The target is a Roadblock/LAMTOR2 domain-containing protein from Chloracidobacterium: MTFLELLEGILARVEGSVGIAIMGLDGLAIEQAQVPSKMELGERVALIATSHATLLRNTMRMSSDTGVGALSELTLMSDEFLLVVRLIGREYFIILALSPGGNLGRARFELRKAHLLLEREFV

The starting design is a 64-residue minibinder: MRILKIKYKGIEYTFIFDDDDDDDDDDYYIAKMFIESPEYLKILKKLGIKKGNVIIYLRFKKKN

The site spans a strand and neighbouring helical surface of the target. The binder's third strand pairs, backbone to backbone, with target Ala70 to Met77, while its first two helices cover target side chains from Ile48 to Thr66, along with Leu74 and Leu76. All structures and binding outcomes here are computed, with no measured affinities behind them. Residues below belong to the binder unless marked as the target's.

## Design 1

Glutamine in place of Tyr29, arginine in place of Tyr57 and lysine in place of Leu58 alter residues touching target Met62, Thr75 and the Leu71/Leu74 pair, respectively. These swaps yield a far looser predicted binder than the start. No reliable pose emerges; burying a charge at position 58 is a plausible cause.

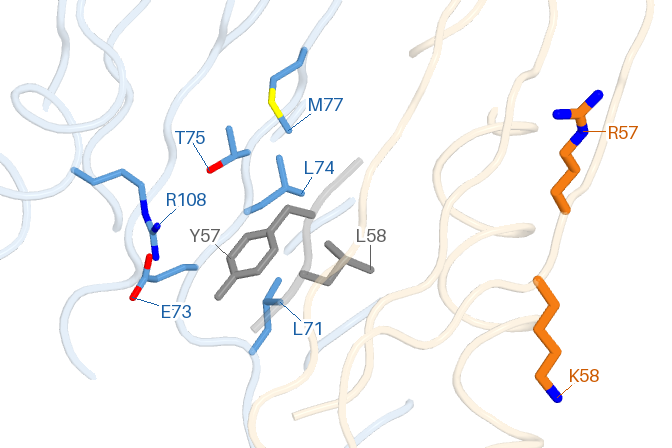
Arg57 and Lys58 (orange) replace the old side chains (gray), overlaid on the earlier pose near target Leu71, Leu74 and Thr75 (blue). These views use one predicted model apiece and draw its polar contacts as dashes; the text follows the consensus of the predictions, so the two can differ.

## Design 2

Asparagine in place of Glu39 changes a contact with target Thr54, and aspartate in place of Phe60 removes a ring lying against target Val68 to Leu71. The pair seems to hurt predicted binding. The pose changes, with Asn39 meeting target Met62 and Asp60 finding no stable partner, which suggests that the ring is an anchor.

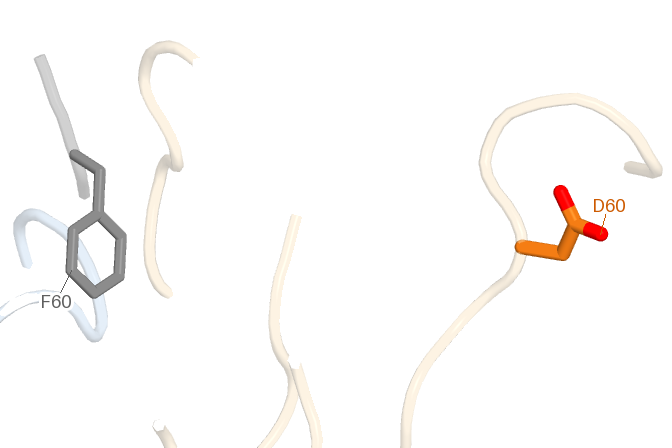
Aspartate in place of Phe60, with the old binder overlaid on the new pose.

## Design 3

Lysine in place of Leu58, which touches target Leu71 and Leu74, accompanies arginine in place of Lys61, whose backbone pairs with target Ala70. The computed call is far worse. Again no pose can be trusted, and the swap shared with design 1 points to a need for a nonpolar residue at 58.

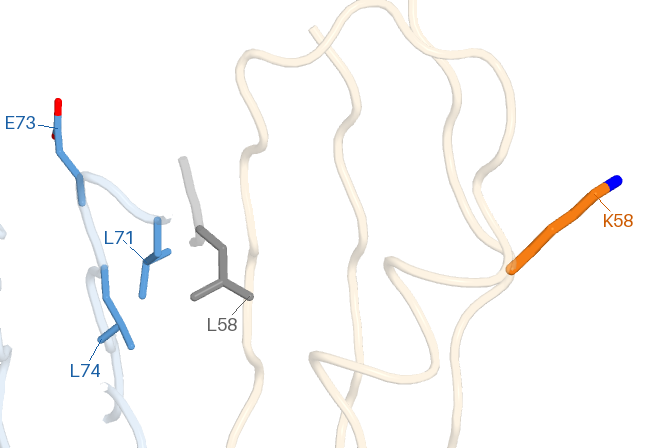
Lysine in place of Leu58, overlaid on the earlier pose beside target Leu71 and Leu74.

## Design 4

Phenylalanine in place of Ile55 and lysine in place of Arg59 alter strand residues paired with target Met77 and Ser72/Glu73, respectively. With both, engagement is expected to be preserved, and the start remains the running best. The backbone bonds and the salt bridge to target Glu73 persist, probably because each side chain keeps its chemical character.

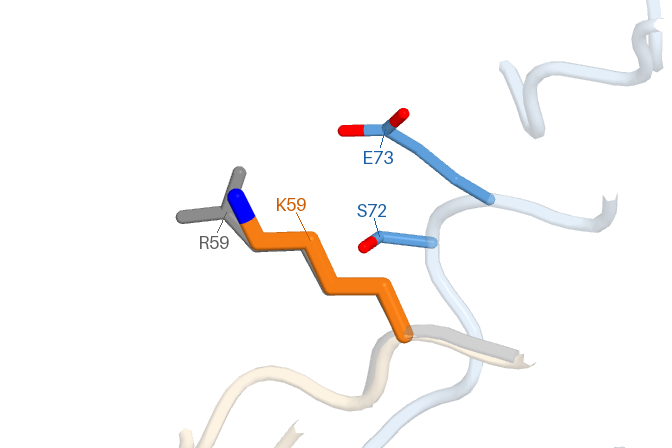
Lysine in place of Arg59, beside target Ser72 and Glu73.

## Design 5

This design has tyrosine in place of Met33, glutamate in place of Ile49 and glutamate in place of Tyr57. The originals touch target Thr59/Met62, Glu80 and Thr75, respectively. The swaps yield a binder predicted to match the running best and are not kept. Tyr33 meets target Asn58 and Met62, Glu49 only grazes the target, and Glu57 keeps its backbone bond. New packing elsewhere may offset the losses.

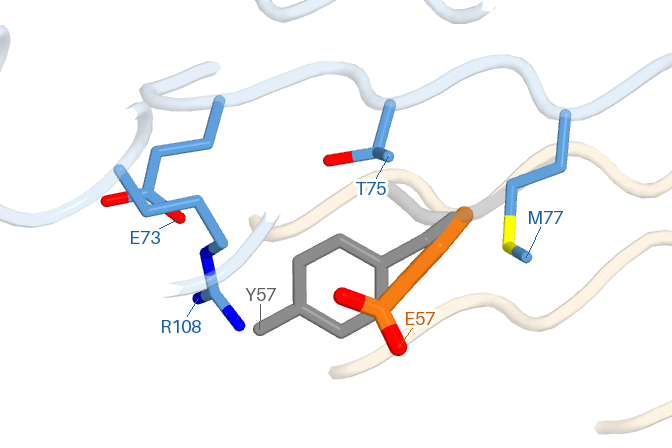
Glutamate in place of Tyr57, near target Thr75 and Arg108.

## Design 6

Leucine in place of Lys46 alters a second-helix residue whose backbone bonds to target Arg44. The swap seems to help predicted binding and joins the running best. Leu46 keeps that bond and adds packing against target Leu47 and Ile48, a nonpolar patch that likely suits leucine better than lysine.

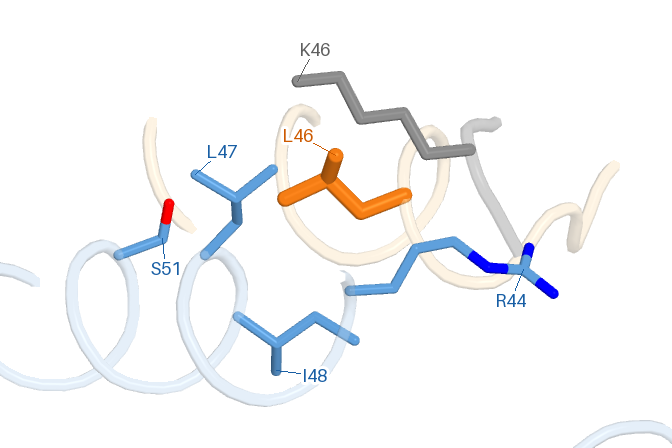
Leucine in place of Lys46, beside target Arg44, Leu47 and Ile48.

## Design 7

Glutamate in place of Asp26 and glutamate in place of Tyr57 alter contacts with target Thr66 and Thr75, respectively. The computed call is worse. Glu26 keeps its contact, while Glu57 trades packing on target Thr75 for a salt bridge to target Arg108. An exposed ion pair may repay little, but Glu57 is tolerated in design 5, so the cause is uncertain.

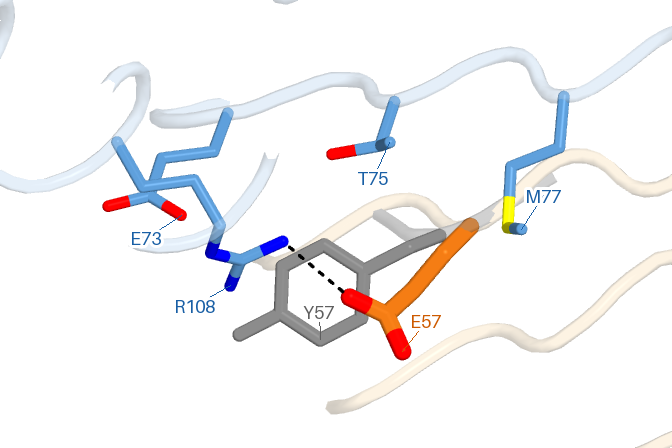
Glutamate in place of Tyr57, with target Glu73, Thr75 and Arg108.

## Design 8

Tryptophan in place of Phe60 enlarges the ring resting on target Ser63 and Val68 to Leu71. If the binder takes it on, engagement is expected to be impaired. Trp60 reaches target Thr59 and hydrogen-bonds to target Ser63, but Ile30 loses target Val68. The extra bulk may disturb neighbouring packing.

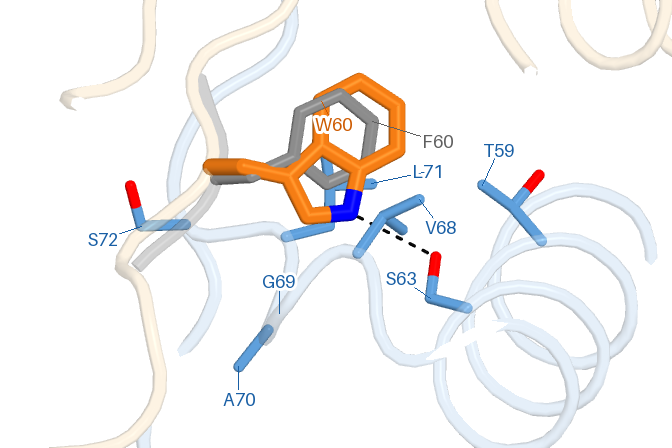
Tryptophan in place of Phe60, among target Thr59, Ser63, Val68 and Leu71.

## Design 9

Methionine in place of Tyr40 and lysine in place of Tyr57 remove rings touching target Leu55 and Thr75, respectively. They yield a binder modelled as equivalent to the running best, which stands. Met40 makes only slight contact, and Lys57 keeps its backbone bond near the like-charged target Arg108. Neither ring appears essential.

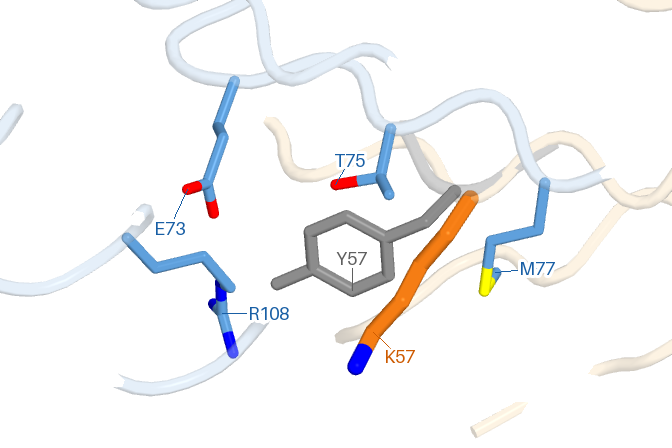
Lysine in place of Tyr57, near target Thr75 and Arg108.

## Design 10

Isoleucine in place of Leu47 reshapes a side chain lodged against target Ile48, Phe81 and Leu83. The swap seems to hurt predicted binding. Ile47 exchanges target Ile48 for Leu76 and keeps the other two. Branching nearer the backbone may fit less well in this setting.

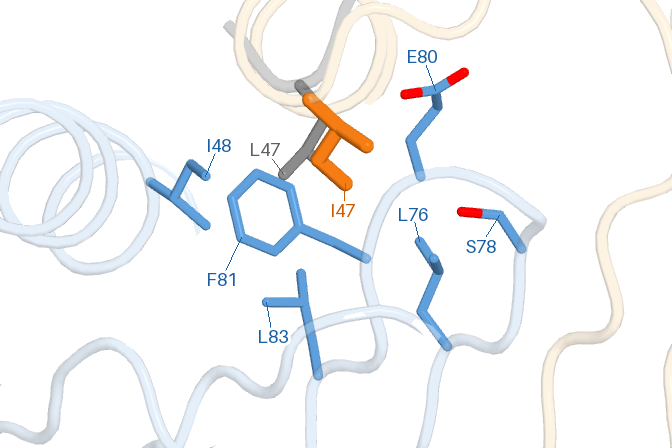
Isoleucine in place of Leu47, among target Ile48, Leu76, Phe81 and Leu83.

## Design 11

Asparagine in place of Glu39, which touches target Thr54 and Leu55, accompanies leucine in place of Phe60, which covers target Ser63 and Val68 to Leu71. The computed call is far worse. Asn39 loses target Leu55, and Leu60 no longer reaches target Ser63 or Val68. Leucine may be too small, although Asn39, also present in design 2, could share responsibility.

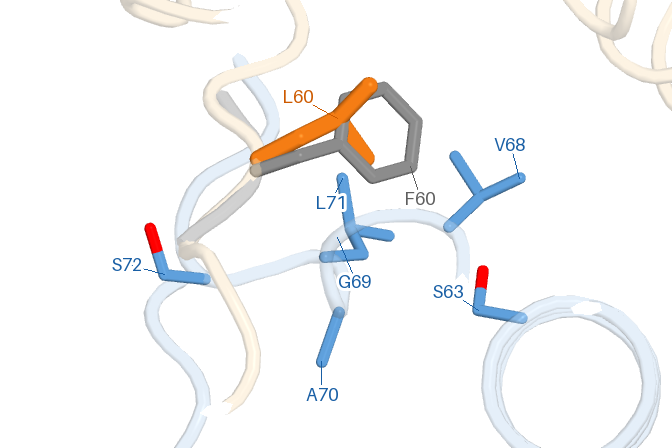
Leucine in place of Phe60, near target Ser63, Val68 and Leu71.

## Design 12

Isoleucine in place of Leu47, lysine in place of Tyr57 and lysine in place of Arg59 alter contacts with target Ile48/Phe81/Leu83, Thr75 and Ser72/Glu73, respectively. With all three, engagement is expected to be impaired. Ile47 shifts as in design 10, the salt bridge to target Glu73 disappears, and both lysines lie near target Arg108. Any of these could contribute.

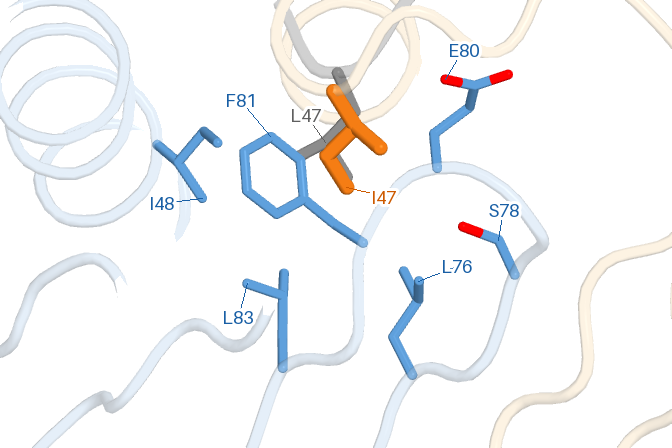
Isoleucine in place of Leu47, with target Ile48, Leu76 and Phe81.

## Design 13

Isoleucine in place of Asp26, methionine in place of Tyr40 and isoleucine in place of Leu47 alter contacts with target Thr66, Leu55 and Ile48/Phe81/Leu83, respectively. They yield a tighter predicted binder, and all are carried forward. Ile26 meets target Val68, Met40 meets target Leu76, and Ile47 this time retains target Ile48. Added nonpolar contact at 26 is a plausible reason, but the swaps may act together.

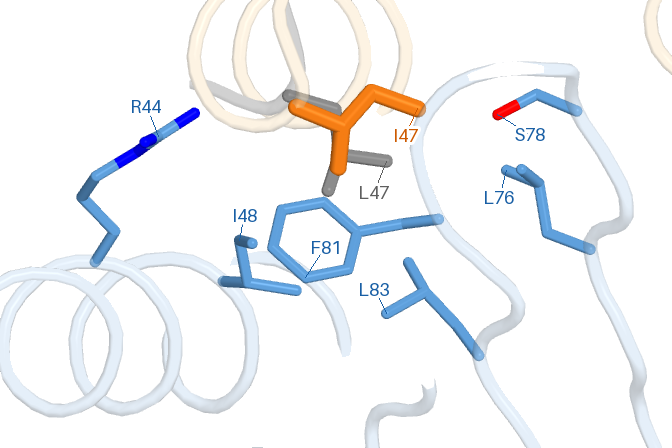
Isoleucine in place of Leu47, near target Arg44, Ile48 and Phe81.

## Design 14

Leucine in place of Ile55 changes a residue that pairs with and leans against target Met77. The swap seems not to matter for predicted binding and is dropped. Both contacts persist, as with phenylalanine, suggesting tolerance of different nonpolar shapes.

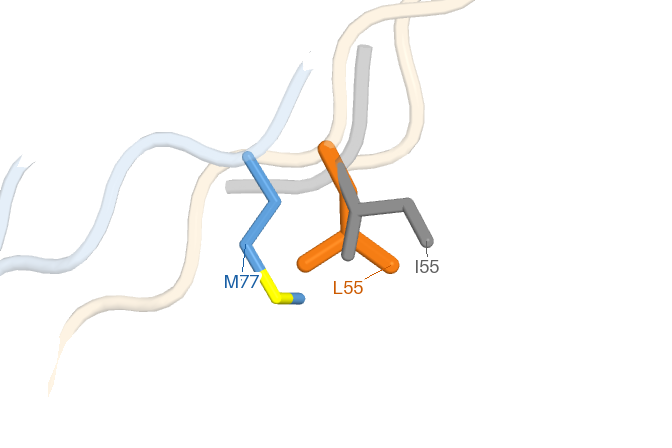
Leucine in place of Ile55, beside target Met77.

## Design 15

Glutamate in place of Ile43 changes a second-helix residue seated on target Ser51 and His52. The computed call is far worse. Glu43 hydrogen-bonds to target His52, but Phe34, Met40 and Leu46 all lose contacts. That bond probably cannot repay the cost of burying a carboxylate.

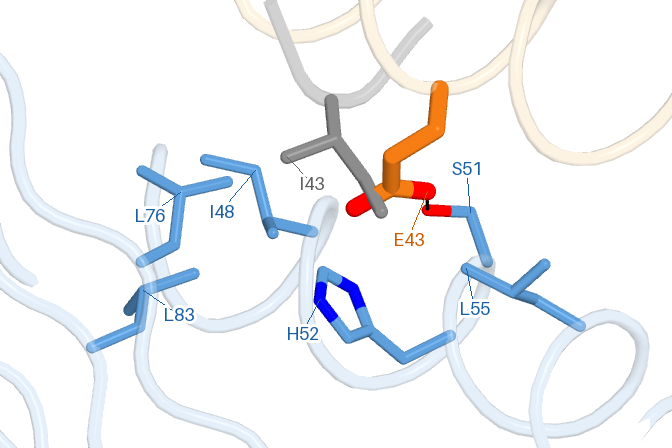
Glutamate in place of Ile43, among target Ile48, Ser51, His52 and Leu55.

## Design 16

Tryptophan in place of Tyr29 alters a contact with target Met62, and glutamine in place of Ile49 changes a loop residue touching target Ser78 and Glu80. With both, engagement is expected to be enhanced, making this the running best. Trp29 only brushes target Met62, whereas Gln49 hydrogen-bonds to the backbone and side chain of target Asp79. These bonds offer a likely explanation, though neither swap is tested alone.

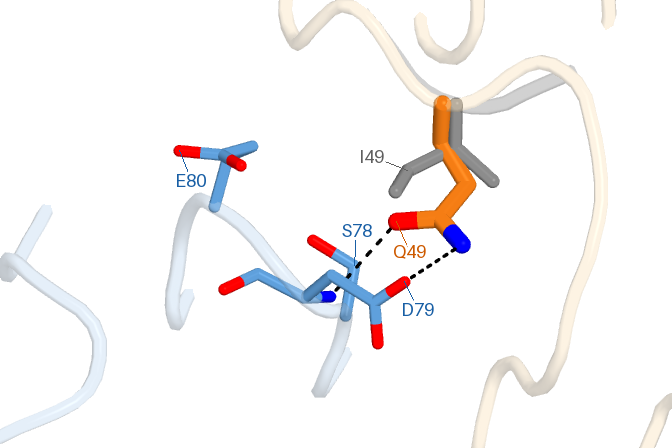
Glutamine in place of Ile49, beside target Ser78, Asp79 and Glu80.

## What the predictions favor

Design 16 is the best overall, with a confidently modelled interface and far better predicted binding than the start. It carries Ile26, Trp29, Met40, Leu46, Ile47 and Gln49.

Its sequence is: MRILKIKYKGIEYTFIFDDDDDDDDIDYWIAKMFIESPEMLKILKLIGQKKGNVIIYLRFKKKN

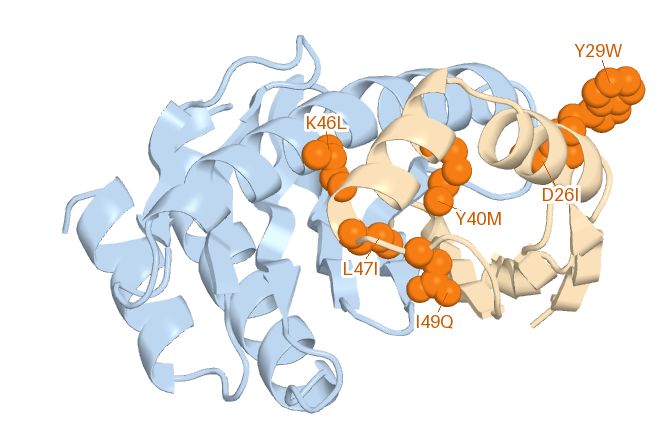
The final complex, with the target pale blue, the binder pale orange and side chains that differ from the start as orange spheres.

The predictions favor a strand paired with target Ala70 to Met77, with leucine at 58 against target Leu71 and Leu74, and phenylalanine at 60 beside target Val68. On the second helix, they favor nonpolar residues at 43 and 46, and Leu46 is the only gain isolated to a single swap. Nonpolar Ile26 and hydrogen-bonding Gln49 are supported within combinations, while Ile47 depends on its context. Positions 55 and 57 appear more forgiving, probably because their backbone bonds survive substitution.

The predictions disfavor charge at 43 and probably at 58, and every design that replaces Phe60 fares worse. They also caution against accepting a new hydrogen bond or salt bridge at the expense of existing packing.